The surface covered by the binder was a largely hydrophobic stretch of neighbouring β-strands, where aromatic and aliphatic side chains alternated with glycines. It belonged to a cyanophage outer membrane protein-like beta-barrel domain-containing protein, and the binder was a nanobody. Nothing here was measured; all structures and outcomes were computed.

Target sequence: MKKIALAALALTASATPAFAGPYVESKHEFKGTDEDFSKQVHQGRVGYEWKMGKASPYIEGGLGYSVPDGGEGETFTALEIGSKYKITDSFSAYAKYENIFQKDDTRDWKVELGTKYKF

Starting nanobody sequence: QVQLQESGGGLVQPGGSLRLSCAASGLTSSFDAMSWYRQAPGKERELVATTFSIINLSQYADSVKGRFTISRDNAKNTVSLQMNSLKPEDTAVYYCNLINIGGLLVYDYWGQGTQVTVSS

Backbone model:
């Protein structure tokens, strides 16, 4: 068993080909409506990304914590699969499928598709 | 202890076909991603194809698109690589790779490889 993210990523994953590699990420959201703060969400994520020509598929998972204003915090886990596509120098796209697993075994899913064109 | 076993390699003439298989044993859950890599003598290991258990999304290196197809059997933690229209440049040792993510850990497993030789 190899633990890529905890082994300082790059060195213990030296057997990983140049076309693939582990990464870590954190995400911190503070959300509100007008002047009213609503909640904060914090996530630590680890992932593995492949480079396949114009496509960069990836898988990403992690743990998170959501705290509504005035409420109790809730933990959750996340699993996301996606790919980024550099179709041309000016045109890129992405697709991803995210699952959030709540403490009560509820699964919230999201499919997100996007494109970007640079003039 | 997780182990990956590749099978299906061999000698084939140009234009022929082979089907590789990779079975994972010792997993406590299903795999998250499985991939095929290959390494020709004197070259760096290169990614060939990737697939995921939770969604049927498969990605291919440009050099094999349209000729190779990756498929999976989540219940058996097995992936296969159907290789059609084989060329001498497809000659390599083919390796199976399995990625699992648990909490904030990435688990990375490799097979021992299976030889594919395309020669007239």
């Amino acid at each position: 068993m190899k633990k890529i993210a905890l082994a300082a990523l790059a060195l213990t994953a030296s057997a990983t080909p140049a076309f693939a590699g582990p990464y870590v990420e954190s995400k911190h959201e503070f959300k509100g409506t007008d002047e009213d703060f609503s909640k904060q969400v914090h996530q630590g994520r680890v992932g593995y990304e492949w480079k396949m020509g114009k496509a960069s598929p990836y898988i990403e998972g992690g743990l998170g914590y959501s705290v509504p204003d005035g409420g109790e915090g809730e933990t959750f886990t996340a699993l996301e699969i996606g790919s980024k596509y550099k179709i041309t120098d000016s045109f890129s796209a992405y697709a991803k499928y995210e699952n959030i697993f709540q403490k009560d075994d509820t699964r919230d899913w999201k499919v997100e598709l996007g494109t970007k064109y640079k003039f | 202890q997780v182990q990956l076993q590749e099978s299906g390699g061999g000698l084939v003439q140009p234009g022929g076909s082979l089907r590789l298989s990779c079975a994972a044993s010792g997993l406590t859950s299903s795999f998250d991603a499985m991939s095929w890599y290959r390494q020709a003598p004197g070259k760096e290991r290169e990614l060939v194809a990737t697939t995921f258990s939770i969604i049927n999304l498969s990605q291919y290196a440009d050099s094999v698109k349209g000729r190779f197809t990756i498929s999976r059997d989540n219940a058996k933690n097995t992936v296969s690589l159907q290789m059609n229209s084989l060329k001498p440049e497809d000659t390599a040792v083919y390796y199976c790779n399995l990625i699992n993510i648990g909490g904030l850990l990435v688990y990375d497993y490799w097979g021992q490889g299976t030889q594919v030789t395309v020669s007239s």

Numbering ran sequentially along each chain, without an antibody scheme. Initially, residues from the binder's framework and all three CDR loops surrounded target Trp50, while CDR2 reached target Ile81 and CDR3 lay across target Val46 and the target's N-terminal segment. Each variant was made from, and compared with, the baseline, meaning the best design so far.

## Variant 1

Binder Asp32 in CDR1 and Ile99 in CDR3 were both changed to Leu. The former had rested on target Ile59, the latter on target Tyr48 and Trp50. The variant was predicted to be strongly affinity-lowering, and the baseline stayed. It could not be placed reliably on the target, so no contacts were available to explain the loss.

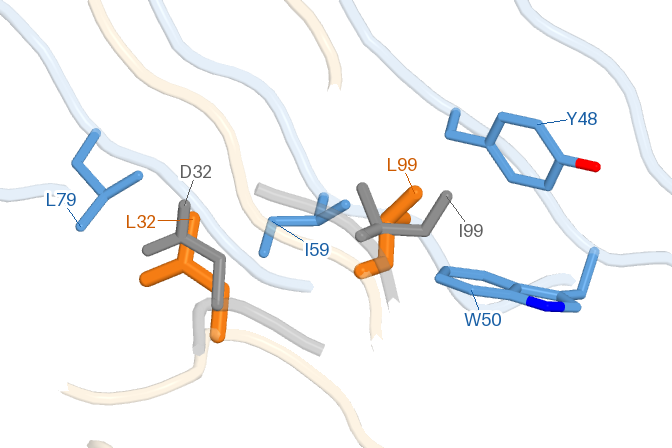
Ile99 to Leu and Asp32 to Leu, with old side chains in gray, new ones in orange, and target Tyr48, Trp50, Ile59 and Leu79 in blue. Dashes in these pictures mark polar contacts in a single prediction; the text counts only contacts that most of the models share.

## Variant 2

Binder Phe31 to Trp in CDR1 accompanied Ile55 to Val in CDR2. Phe31 had lacked a stable contact, whereas Ile55 had lain against target Ile81 and Tyr97. The pair produced tighter predicted binding and became the baseline. Trp31 also found no stable partner, Val55 kept target Ile81, and both Val55 and binder Ile54 lost target Tyr97. These contacts did not explain the gain.

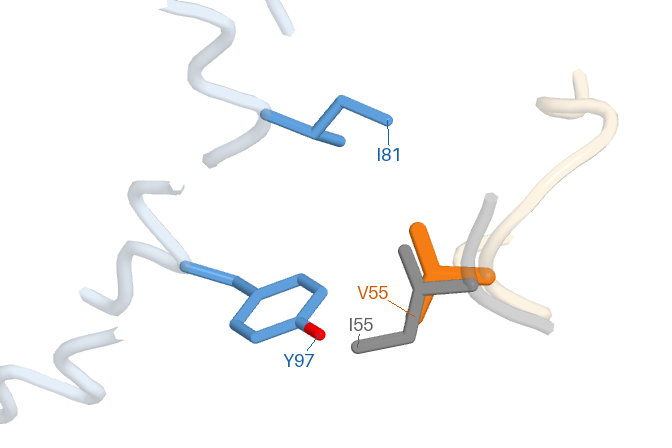
Ile55 to Val beside target Ile81 and Tyr97.

## Variant 3

Binder Ile54 to Ala in CDR2 was paired with Asp108 to Glu in CDR3. Ile54 had packed against target Ile81, and Asp108 had by now only grazed target Lys3 and Tyr48. Predicted binding moved upward, and both substitutions were carried forward. Ala54 scarcely reached target Ile81, but Glu108 lay against target Tyr48 and hydrogen-bonded to it. Its extra methylene plausibly brought the carboxylate within reach, although the effect was not isolated.

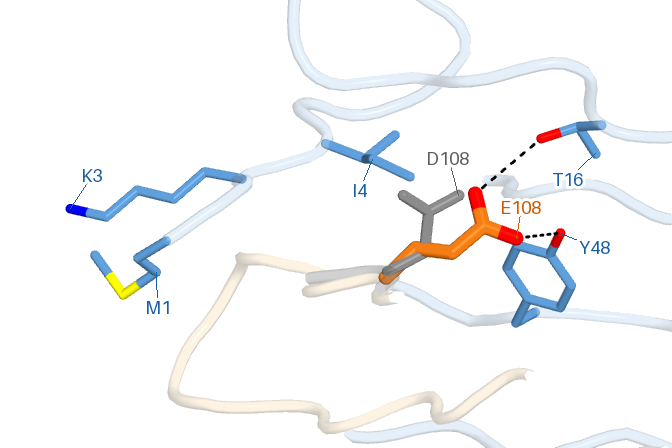
Asp108 to Glu with target Tyr48, Met1, Lys3 and Ile4.

## Variant 4

The binder's CDR3 received Leu105 to Phe and Tyr109 to Arg. Leu105 had brushed target Lys3, Ile4 and Val46, and Tyr109 had brushed target Met1. The baseline remained the better predicted binder. Phe105 kept only a light touch on target Val46, Arg109 had no stable partner, and binder Thr50 exchanged target Pro57 for Trp50. The faint N-terminal contacts, or the shape of the loop, may have mattered.

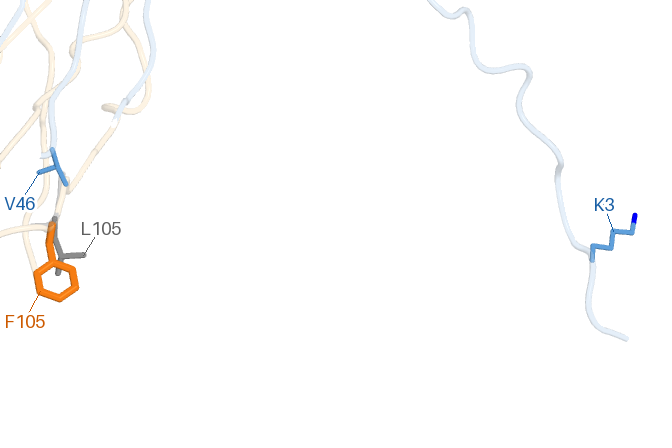
Leu105 to Phe near target Lys3 and Val46.

## Variant 5

Binder Gln59 to Arg in CDR2 joined Leu105 to Ile and Tyr109 to Gly. Gln59 had rested on target Met52 and Pro57, while the other two had made the light contacts just described. According to the model, the combination likely diminished binding greatly, and it was dropped. Arg59 kept both partners and hydrogen-bonded to target Tyr85, but binder Tyr37 lost its hydrogen bond to target Trp50, and both CDR3 positions lost their N-terminal contacts. These losses, or the flexibility of glycine, may have outweighed the new bond.

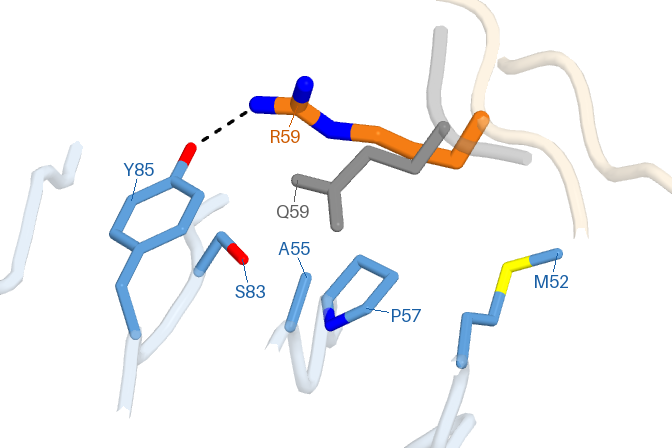
Gln59 to Arg with target Met52, Pro57 and Tyr85.

## Variant 6

Each binder CDR received one substitution: Asp32 to Trp, Leu57 to Met and Ile101 to Met. Asp32 had contacted target Ile59, Leu57 had grazed target Ile81, and Ile101 had covered target Ile59, Glu60 and Gly61. The variant was predicted to be affinity-enhancing and became the baseline.

Trp32 only brushed target Ile59, Met57 reached target Gly82 and Ser83, and Met101 exchanged target Gly61 for Val46. Binder Trp31 now settled on target Leu79, Glu80 and Ile81, although binder Thr50 and Phe52 shed some contacts. Broader coverage of the strand carrying target Ile81 was a plausible reason for the gain, but no single substitution could be credited.

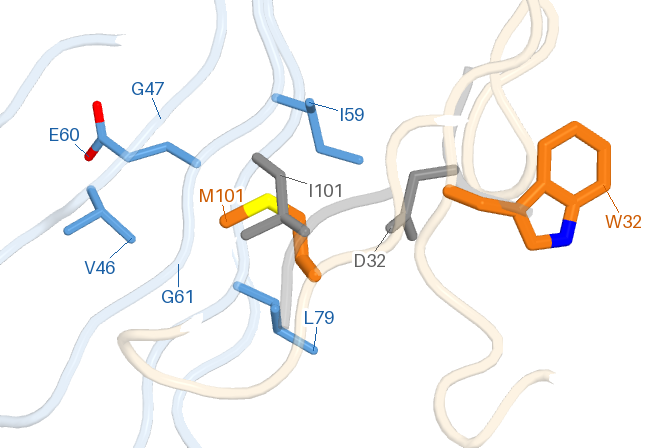
Ile101 to Met and Asp32 to Trp over target Val46, Ile59, Glu60 and Gly61.

## Variant 7

In the binder's CDR3, Asn100 to Phe accompanied the reversion of Met101 to Ile. Asn100 had had no stable partner, and Met101 had lain on target Val46, Glu60 and Ile59. The result was tighter modelled binding, and both substitutions were kept. Phe100 likewise made no lasting contact, Ile101 covered target Val46, Glu60 and Gly61, and binder Val106 gained target Tyr48. Binder Gly103 lost a backbone hydrogen bond to target Gly62, and binder Leu104 lost target Arg45. The loop may have seated better, but this mixed exchange left the cause uncertain.

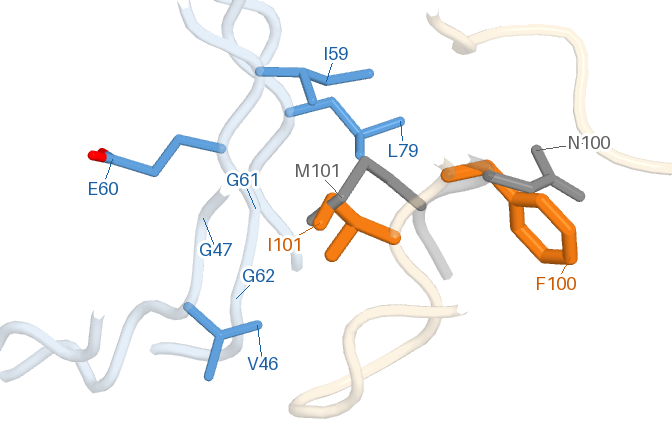
Met101 to Ile and Asn100 to Phe near target Val46, Glu60 and Gly61.

## Variant 8

The binder substitutions were Trp31 to Tyr, Thr50 to Ile in CDR2 and Leu104 to Ile in CDR3. Trp31 had spanned target Leu79, Glu80, Ile81, Tyr97 and Asn99; Thr50 had met target Trp50; and Leu104 had covered target Gly44, Gly62 and Leu63. Predicted binding showed no clear movement, so the baseline stayed. Tyr31 contacted target Leu79 and Phe101 and hydrogen-bonded to target Asn99, Ile50 added target Met52, and Ile104 kept only target Leu63. Gains and losses may have cancelled.

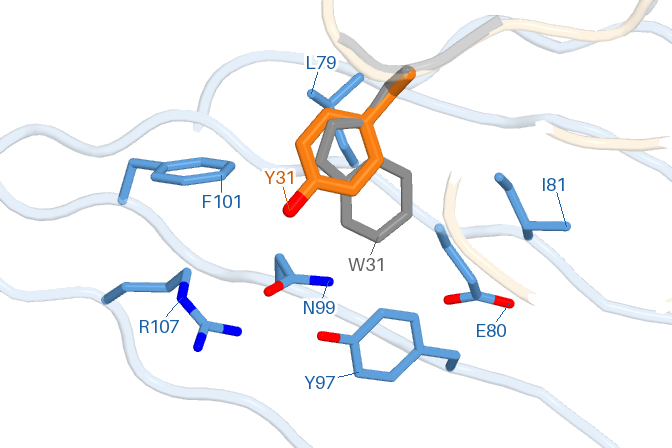
Trp31 to Tyr with target Leu79, Ile81, Tyr97, Asn99 and Phe101.

## Variant 9

Binder Phe52 to Met in CDR2 came with Ile101 to Ser. Phe52 had sat among target Trp50, Pro57 and Ile81, and Ile101 on target Val46, Glu60 and Gly61. The baseline remained by far the better predicted binder. The new methionine kept the ring's partners and added target Tyr58, whereas Ser101 merely grazed target Gly61 and Leu79. A small polar serine probably covered this patch poorly, though removal of the aromatic ring could also have contributed.

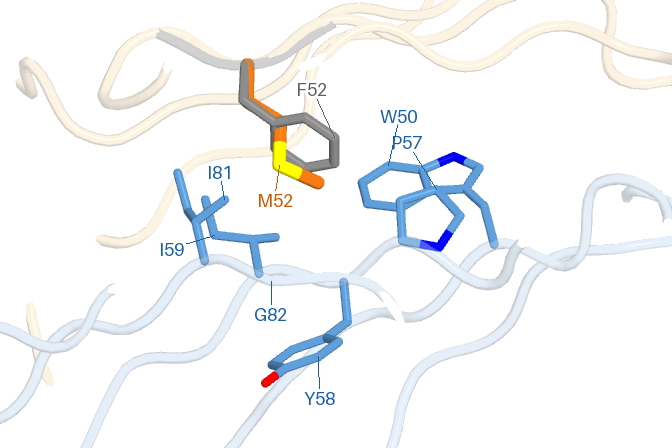
Phe52 to Met among target Trp50, Pro57, Tyr58 and Ile81, with the old binder laid onto the new pose.

## Variant 10

Binder Ser35 to Gln in CDR1 was combined with Ile99 to Tyr. Ser35 had just reached target Trp50, and Ile99 had packed against target Tyr48 and Trp50. The model indicated that binding likely fell sharply, and neither substitution was kept. Gln35 pressed on target Trp50, and Tyr99 retained both partners while hydrogen-bonding to target Tyr48, which binder Val106 no longer contacted. Two larger side chains may have crowded a site that was already well filled.

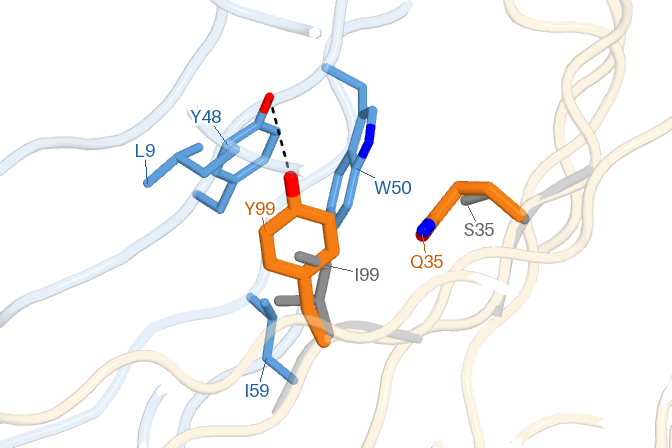
Ile99 to Tyr and Ser35 to Gln beside target Tyr48 and Trp50, with the old binder laid onto the new pose.

## Variant 11

Binder Phe52 to Leu was paired with Ile99 to Ser. Both old residues had contacted target Trp50, with Phe52 also on target Pro57 and Ile81, and Ile99 on target Tyr48. The variant was computed to be strongly affinity-lowering and was discarded. Leu52 exchanged target Trp50 for Gly82, and Ser99 lost target Tyr48. The smaller side chains presumably left the two target rings less well buried.

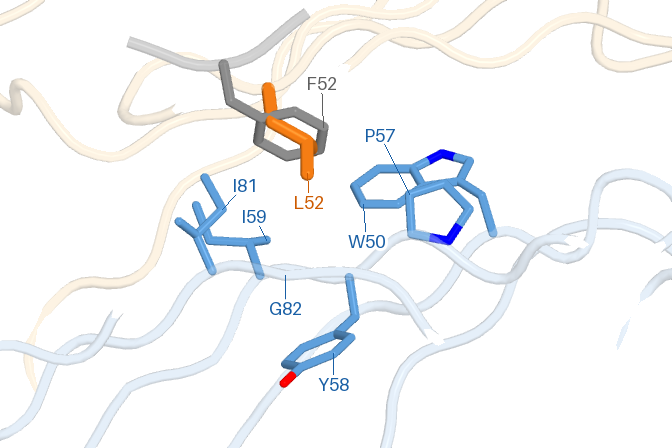
Phe52 to Leu with target Trp50, Pro57, Ile81 and Gly82.

## Variant 12

The binder received Ala33 to Phe in CDR1, with Ile99 to Leu and Gly103 to Asp in CDR3. Ala33 had abutted target Trp50, Ile99 had bridged target Tyr48 and Trp50, and Gly103 had skimmed target Val46 and Gly61 through Leu63. Together they produced much weaker predicted binding, leaving the baseline in place. No reliable arrangement of the complex emerged. Crowding at target Trp50, altered branching at binder position 99 and a charge against nonpolar surface were all possible causes.

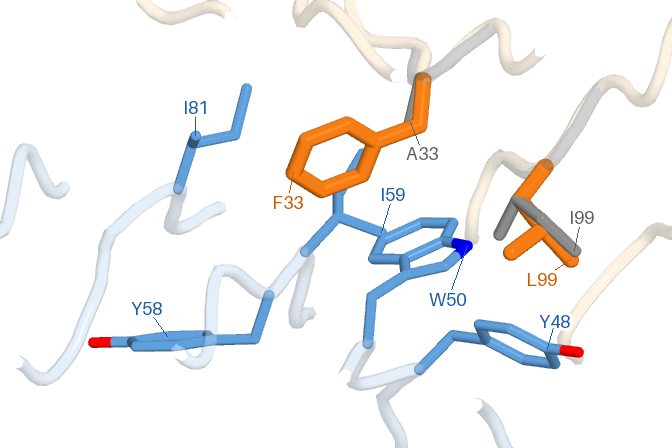
Ala33 to Phe and Ile99 to Leu near target Tyr48, Trp50 and Ile59, with the variant laid onto the earlier design's pose.

## Variant 13

Binder Gln59 to Leu accompanied Leu104 to Asp. Gln59 had lain on target Met52 and Pro57, and Leu104 on target Gly44, Gly62 and Leu63. Predicted binding moved downward, and the pair was dropped. Leu59 kept the same partners, but Asp104 only brushed target Val46, and binder Met57 lost target Ser83. A short, charged side chain was probably ill suited to the nonpolar patch that leucine had covered.

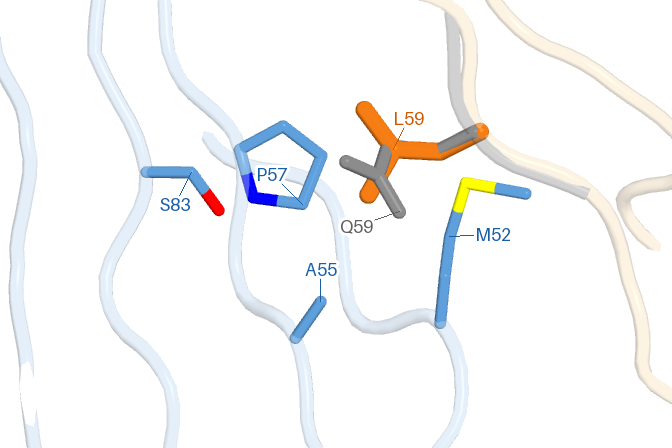
Gln59 to Leu beside target Met52 and Pro57, with the old binder laid onto the new pose.

## Variant 14

The binder substitutions were Ala54 to Asp, Ile99 to Leu and Leu104 to Gly. Ala54 had grazed target Ile81 and Tyr97, Ile99 had met target Tyr48 and Trp50, and Leu104 had covered the patch around target Leu63. The baseline was predicted to bind far better and was retained. Asp54 grazed only target Tyr97, and Leu99 kept both rings. Gly104 left its patch, and binder Ile101 lost target Val46. Reduced CDR3 packing was a likely cause, although unchanged partners did not prove Leu99 harmless.

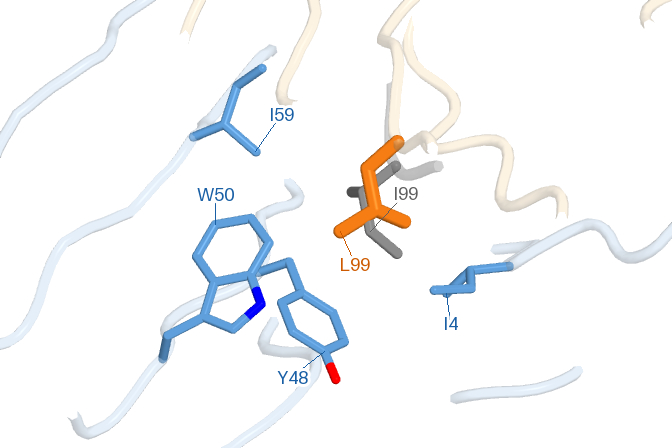
Ile99 to Leu with target Tyr48, Trp50 and Ile59.

## Variant 15

Binder Met57 and Glu108 were both changed to Val. In this baseline, Met57 had rested on target Ser83, and Glu108 had touched target Tyr48 only lightly. By the model's account, the pair likely weakened binding greatly, and it was not kept. Neither valine held a stable contact. Both were probably too short to reach, though the loss was larger than such modest contacts suggested.

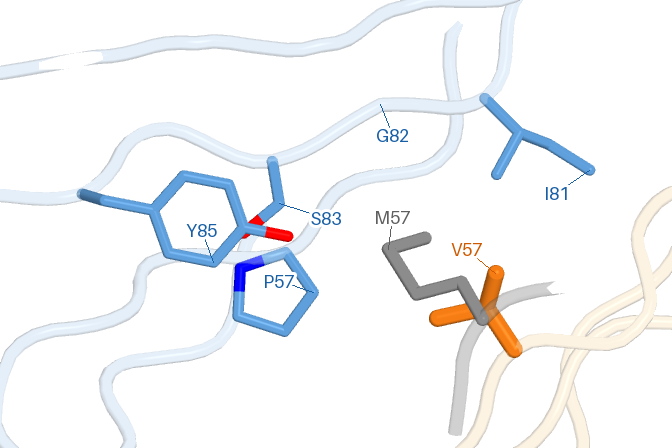
Met57 to Val near target Ile81, Gly82 and Ser83.

## Variant 16

Binder Phe52 and Met57 were both changed to Tyr. Phe52 had nestled among target Trp50, Pro57 and Ile81, with Met57 on target Ser83. The variant was predicted to be strongly affinity-lowering, and the baseline stood. Its position on the target was too uncertain to assign contacts. A buried hydroxyl at binder position 52, or a rigid ring replacing flexible methionine, might have disrupted the fit.

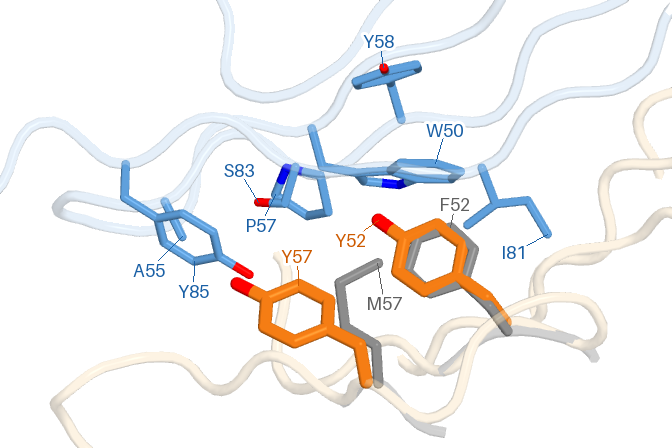
Phe52 to Tyr and Met57 to Tyr near target Trp50, Pro57, Ile81 and Ser83, with the variant laid onto the earlier design's pose.

## Variant 17

Binder Ala33 to Val came with Leu104 to Asn. Ala33 had abutted target Trp50, and Leu104 had covered target Gly44, Gly62 and Leu63. The pair produced weaker modelled binding and was dropped. Val33 added target Ile59, but Asn104 kept only target Leu63, binder Thr50 lost target Trp50, and binder Met57 lost target Ser83. The polar amide probably suited the patch less well, and valine may have displaced its neighbours.

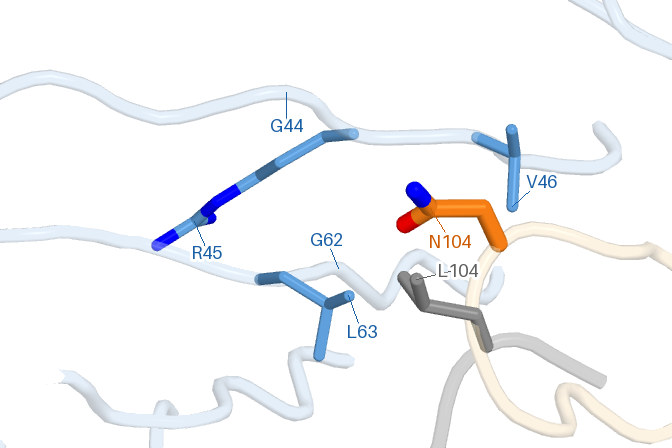
Leu104 to Asn over target Gly44, Gly62 and Leu63.

## The resulting design

Variant 7 was the best design overall, with a confidently modelled interface and far better predicted binding than the start. It carried Phe31 to Trp, Asp32 to Trp, Ile54 to Ala, Ile55 to Val, Leu57 to Met, Asn100 to Phe and Asp108 to Glu.

Final nanobody sequence: QVQLQESGGGLVQPGGSLRLSCAASGLTSSWWAMSWYRQAPGKERELVATTFSAVNMSQYADSVKGRFTISRDNAKNTVSLQMNSLKPEDTAVYYCNLIFIGGLLVYEYWGQGTQVTVSS

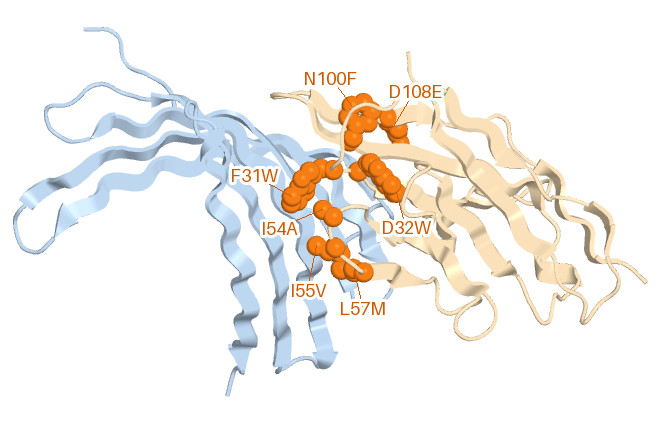
The whole final complex, with the target in pale blue, the binder in pale orange and side chains that differ from the start as orange spheres.

Because substitutions always came in groups, preferences at single positions remained inferences. The predictions favored a close enclosure of target Trp50 by the binder: a small Ala33, a hydrogen-bonding Tyr37, a nonpolar aromatic Phe52 and a β-branched Ile99, supported by Leu47 and Thr50. Every variant that replaced binder Phe52 or Ile99 fared far worse.

Around this core, they favored aliphatic residues at binder positions 101 and 104, alongside Val106, over the glycine-rich surface near target Val46 and Leu63. They also favored an aromatic residue at binder position 31 against target Leu79, a long, flexible binder Met57 reaching target Ser83, and retention of binder Gln59, Leu105, Glu108 and Tyr109. They disfavored added bulk at binder positions 33, 35 and 99, and small, polar or charged replacements for the hydrophobic CDR3 residues. A new hydrogen bond was not in itself enough to improve predicted binding.